The target is a beta/gamma crystallin 'Greek key' domain-containing protein from Aspergillus.

Target sequence: MRLALSFAASALLVTLTAAAPQAQPAPKVTIYNKGEYKGEQVTFAAKGECKSIAPRIESISIPGKSDVWCQVFNNRECQGEGGRVIVDSVAQFSVEEVYPAVICNVFRD

Starting minibinder sequence: HLSKKTKKLLKKIKKIFKKKLKKRSPSLAKRVIRRLERMVESGEIDLEEYDDDLSDEEIEEVAMEVLAFILTNQ

The predicted pose of the binder on its target:
Amino acid sequence: MRLALSFAASALLVTLTAAAPQAQPAPKVTIYNKGEYKGEQVTFAAKGECKSIAPRIESISIPGKSDVWCQVFNNRECQGEGGRVIVDSVAQFSVEEVYPAVICNVFRD
Amino acid sequence: HLSKKTKKLLKKIKKIFKKKLKKRSPSLAKRVIRRLERMVESGEIDLEEYDDDLSDEEIEEVAMEVLAFILTNQ
Repeated sequence: MRLALSFAASALLVTLTAAAPQAQPAPKVTIYNKGEYKGEQVTFAAKGECKSIAPRIESISIPGKSDVWCQVFNNRECQGEGGRVIVDSVAQFSVEEVYPAVICNVFRD
Repeated sequence: HLSKKTKKLLKKIKKIFKKKLKKRSPSLAKRVIRRLERMVESGEIDLEEYDDDLSDEEIEEVAMEVLAFILTNQ
């Protein structure tokens, strides 16, 4: 039983706190299996989940004015040490850059 | 107390971070730069390890390595 406390005052504080940090949905990222934001696509929220596309990621669209960053991986399970970090949209990965998967997050200071 | 060498390189790295991040998110640029400053002051990032005479291209490579370190060490 939650005792008590609290209710009215606590509810007000909880409401303000919850609305400020938790109400905003995470920005969405889109990965593509062709360059220039073409081909098949997967769109997902930047919540630290491993996302992949076959045969590899060729472009990534990150929303403007967001604190999103991503790291690409050379395996579909996002295992091990990741590849390069992405802080802006990428119109075309080079042919040597074979990254089937990515994890994206919002920067937390 | 930061050395003159460290202050010089830090200033160049901050300029590169602003260039790479500002159009995308001024908020991200400001917060990442603040984190860079804290990590250099605390010694978590040691800029004395780099040569004094790095080219502009080499400084950009250093800046991108530092950025990746900051982002992945949250």

All structures here, and all verdicts on whether a change alters binding, are computed rather than measured.

## Trial 1: V32A

V32, in the binder's second helix, rests against target F107. What happens when V32A shortens it? The modelled interaction gets weaker, so the starting design remains the running best. Alanine only grazes F107, and although binder I70 now meets that ring, this apparently does not compensate.

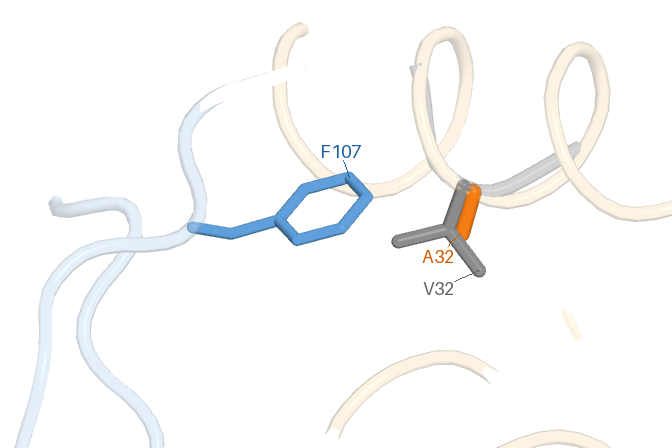
V32A beside target F107, with the old side chain in gray, the new in orange and the target in blue. Here and below, any dashes link polar atoms that lie close in one sampled model; only those that persist from model to model count as bonds in the text.

## Trial 2: R38L

Further along helix 2, binder R38 has no lasting contact with the target. Does removing its charge with R38L matter? Predicted affinity is about the same, and the change is not kept. Leucine makes no steady contact either. A salt bridge from binder R34 to target D109 disappears, suggesting that it contributes little.

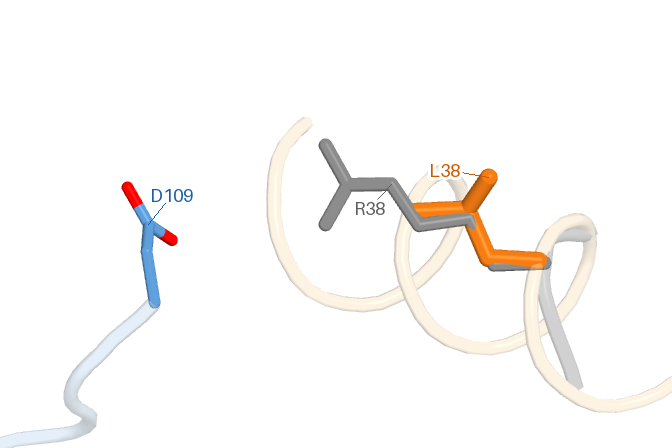
R38L, shown with target D109.

## Trial 3: L28F

Binder L28, in helix 2, lies against target D67 and F107. What does the aromatic ring of L28F do here? The modelled interaction gets stronger, making this the running best. F28 touches the same two residues, while binder R24 loses a backbone hydrogen bond partner, target V68. The broader ring probably packs more fully against F107.

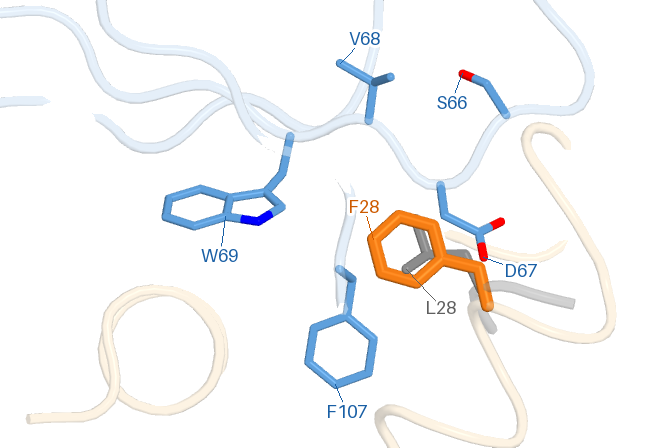
L28F among target S66, D67, V68, W69 and F107.

## Trial 4: V32Q

How does V32Q fare, putting a longer, polar side chain where the binder's valine meets target F107? Predicted affinity is far lower, and valine stays. The complex cannot be modelled with confidence, so there are no new contacts to interpret. Glutamine may be too long or too polar for this spot.

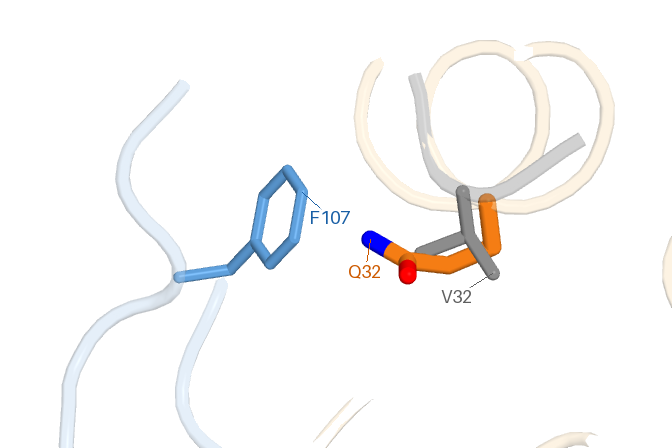
V32Q next to target F107.

## Trial 5: L71N

In helix 3, binder L71 touches two target rings, W69 and F107. What follows from L71N? The modelled interaction gets much weaker, and the change is dropped. Asparagine touches target W69 and V85 but not F107. Among other shifts, binder L67 and A68 lose target V87 and V85, respectively. A small amide probably matches this hydrophobic patch poorly.

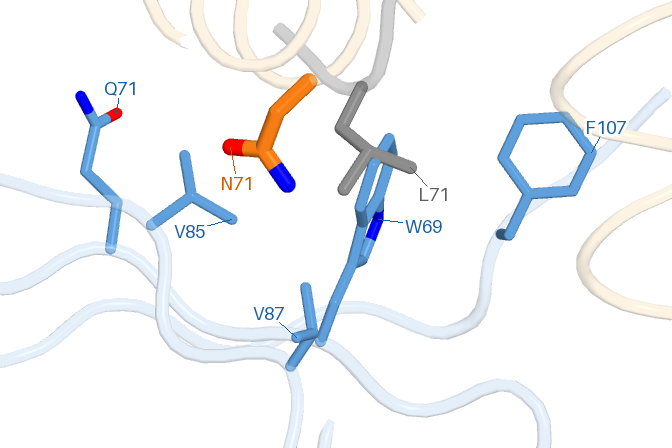
L71N with target W69, Q71, V85, V87 and F107.

## Trial 6: F28A

Binder F28 lies against target D67 and F107. What if F28A cuts it to a methyl group? The result is a far lower predicted affinity, so phenylalanine stays. Alanine touches only F107, and the binder also loses hydrogen bonds from R24 to target K65 and from S25 to target D67. With phenylalanine ahead of both leucine and alanine, a large packing surface seems important.

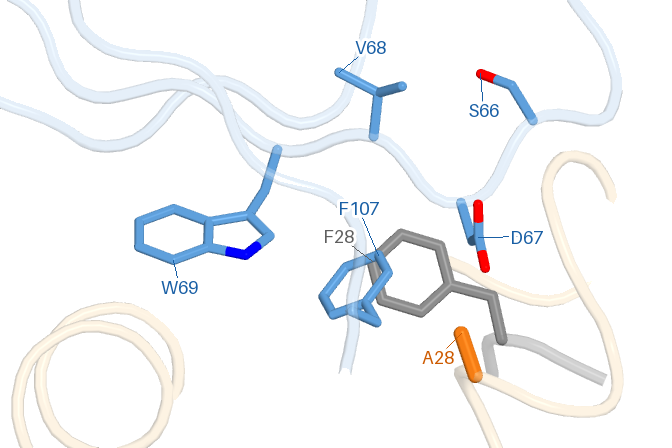
F28A among target S66, D67, V68, W69 and F107.

## Trial 7: R35K

In the running best, binder R35 in helix 2 hydrogen bonds to the backbone of target R108. Does R35K, which keeps the charge, make a difference? The modelled interaction is essentially unchanged, and arginine is retained. Lysine leans on target F107 instead, and binder R34 loses its bridge to target D109. These contacts may be minor or may offset each other.

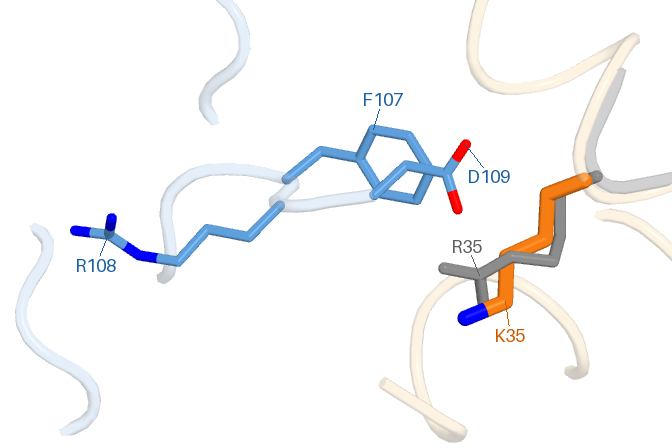
R35K near target F107, R108 and D109.

## Trial 8: K23G

Binder K23, in the loop between the first two helices, holds no stable contact with the target. What comes of deleting its side chain with K23G? Predicted affinity is higher, and K23G joins L28F in the running best. G23 takes over from binder R24 a backbone-to-backbone hydrogen bond with target K65, and binder S25 gains another with target S66. Glycine's flexibility probably lets the two loops align.

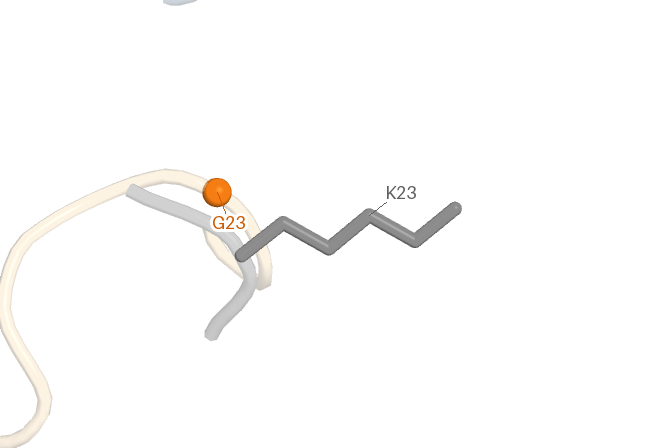
K23G, with the old binder laid onto the new pose and no target residue close enough to draw.

## Trial 9: D51E

Binder D51 sits in the loop before helix 3, with no regular partner on the target. Does the extra reach of D51E count? Predicted affinity holds level, so aspartate stays. Glutamate finds no partner either.

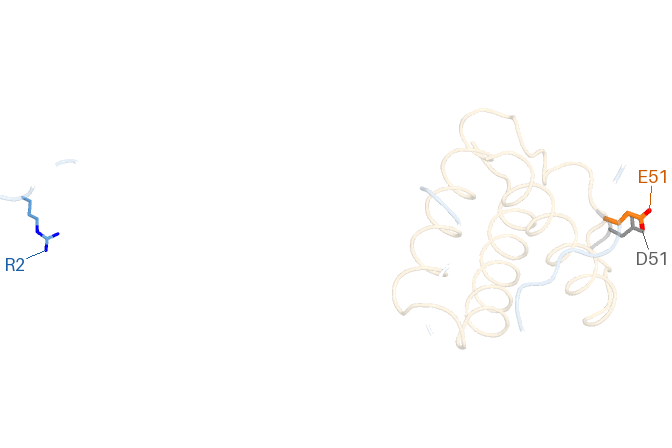
D51E, shown with target R2.

## Trial 10: R38K

By now, binder R38 forms a salt bridge with target D109. How does R38K affect things? The modelled interaction stays much as it was, and the change is set aside. Lysine does not maintain the bridge, which suggests that this pairing is dispensable, as salt bridges exposed to water often are.

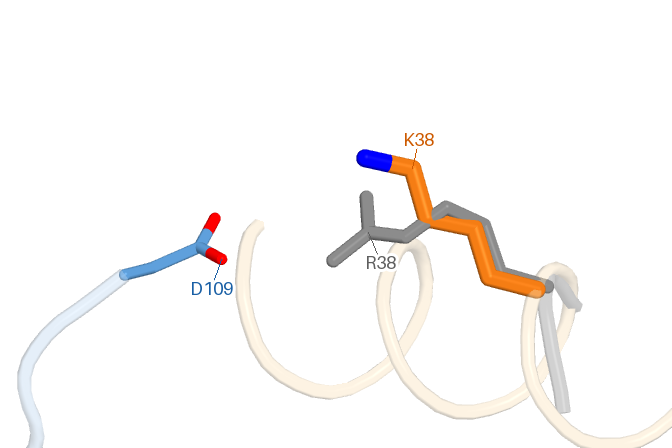
R38K beside target D109.

## Trial 11: E49F

Binder E49, also in the loop before helix 3, does not steadily engage the target. What if E49F trades its charge for a ring? There is little movement in predicted affinity, and the running best stands. The ring finds no lasting contact, so it presumably has nothing to bury against.

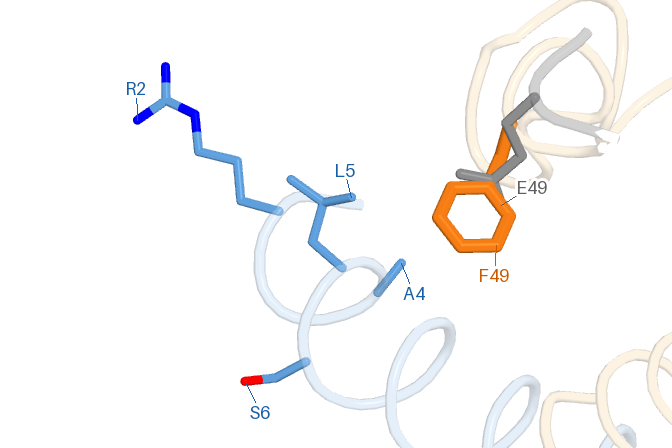
E49F with target R2, A4, L5 and S6.

## Trial 12: V62M

Binder V62 belongs to helix 3 but has no consistent target contact. What does the longer side chain of V62M bring? The modelled interaction is about as strong as before, and valine remains. Methionine also stays out of the interface.

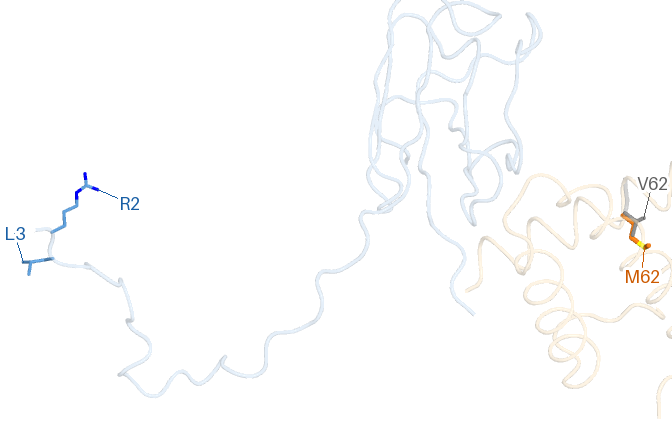
V62M with target R2 and L3.

## Trial 13: E49Q

Back at the binder's unengaged E49, what happens when E49Q removes the charge but keeps the shape? Predicted affinity hardly shifts, and the change is not adopted. Like glutamate and phenylalanine, glutamine forms no stable contact, so this position appears tolerant.

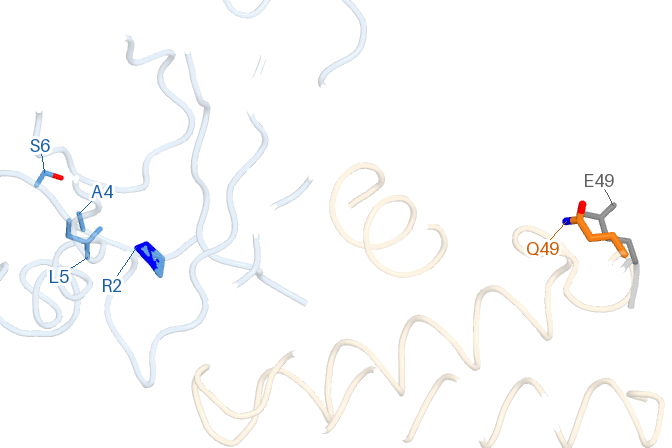
E49Q with target R2, A4, L5 and S6.

## Trial 14: V32A

Binder V32 still rests on target F107, now in a design carrying F28 and G23. What does V32A do in this setting? The modelled interaction gets stronger, and the change enters the running best. This time alanine sits properly against F107. Binder R24 regains its hydrogen bond to the backbone of target V68 and moves its packing from target I62 to V87, which binder L67 releases. Since the same change lowers predicted affinity in trial 1, the intervening changes may seat the binder so that a smaller residue fits, though neither is tested alone with alanine.

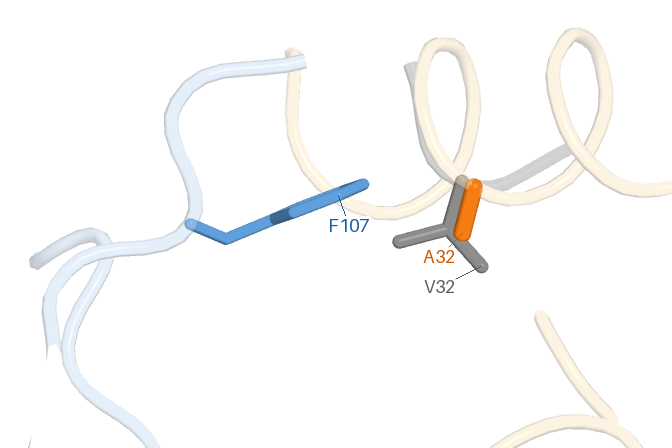
V32A against target F107.

## Trial 15: S25N

Binder loop residue S25 touches target S66, pairs with its backbone and hydrogen bonds to target D67. Where does S25N lead? It leaves predicted affinity about even, so serine stays. Asparagine preserves all these contacts and adds packing against D67, which suggests that either small polar residue can serve.

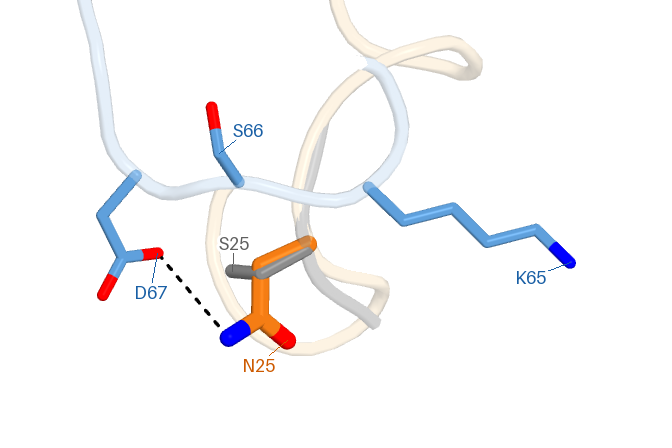
S25N alongside target K65, S66 and D67.

## Trial 16: L71F

Binder L71 contacts the rings of target W69 and F107. What results when L71F adds a third ring? The modelled interaction gets far weaker, and leucine is kept. Phenylalanine touches both rings plus target V85 and V87, while binder R24 loses its hydrogen bond to target V68. The added contacts do not explain the drop, but the bulkier ring may shift the binder out of its preferred seat.

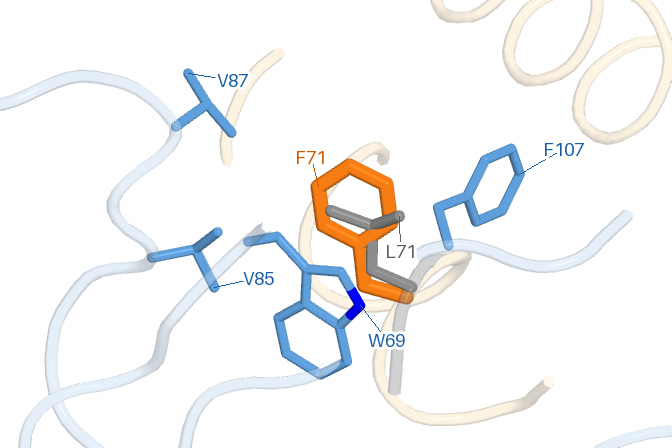
L71F with target W69, V85, V87 and F107, the old binder laid onto the new pose.

## Trial 17: A32L

Binder A32 offers target F107 a single methyl group. How does the larger hydrophobic side chain of A32L compare? Predicted affinity is lower, so alanine remains. Leucine still meets F107, but binder R24 loses its hydrogen bonds to target S66 and V68 and leans on target D88 instead of V87. Extra bulk here probably displaces the binder's loop.

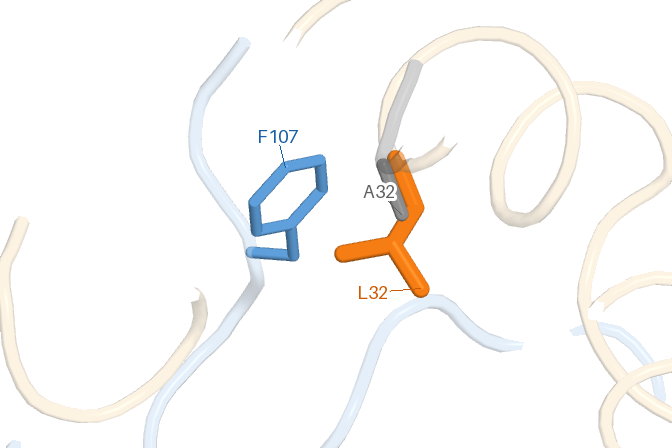
A32L against target F107.

## Trial 18: Q74E

The binder's C-terminal Q74 touches target F107 and hydrogen bonds to the backbone of target R108. Does a negative charge from Q74E matter? The modelled interaction is little altered, and glutamine stays. Glutamate keeps the hydrogen bond, forms no salt bridge and gives up the F107 contact, which seems to be minor.

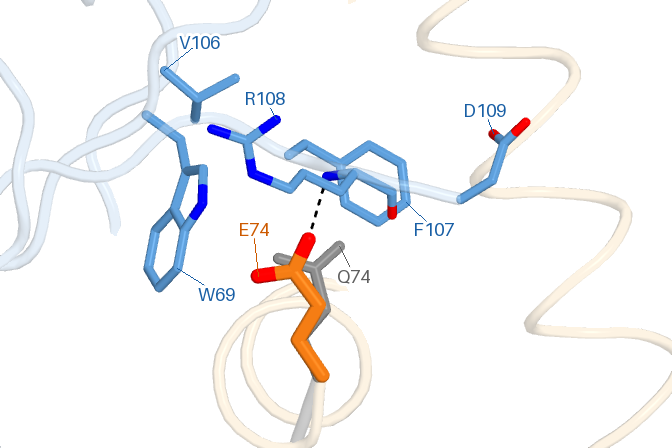
Q74E with target W69, V106, F107, R108 and D109.

## What this target wants

The best design overall carries K23G+L28F+V32A. Its predicted affinity is far higher than that of the starting design, and its interface is modelled with confidence.

Final sequence: HLSKKTKKLLKKIKKIFKKKLKGRSPSFAKRAIRRLERMVESGEIDLEEYDDDLSDEEIEEVAMEVLAFILTNQ

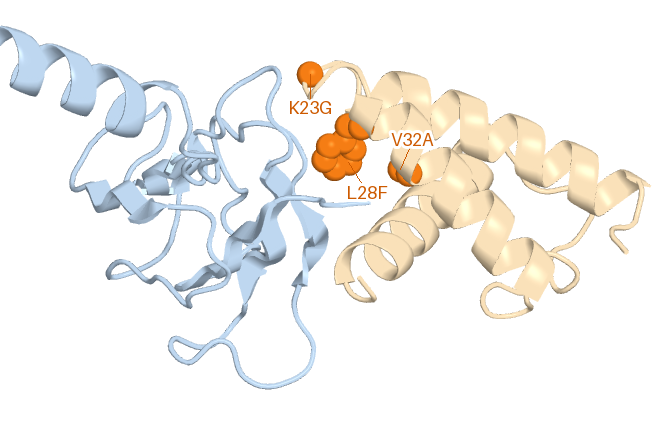
The whole final complex, with the target in pale blue, the binder in pale orange and the changed side chains as orange spheres.

The predictions favor a closely fitted hydrophobic surface around target F107 and W69. On the binder, that means a large aromatic residue at 28, leucine at 71 and, once F28 and G23 are present, alanine at 32. Binder L21, A68 and T72 extend the packing to target V87, V85 and W69, respectively, though no trial varies them.

They also favor a binder loop that pairs with the backbone of target K65 and S66, with glycine at 23 and serine or asparagine at 25. Two binder arginines, neither varied, complete the modelled polar network: R24 bonds to the target backbone and bridges to D88, while R31 bridges to target D67 and D109.

On the binder, the predictions argue against alanine at 28, glutamine or leucine at 32, and asparagine or phenylalanine at 71. The changes tried at 35, 38, 49, 51, 62 and 74 make little predicted difference.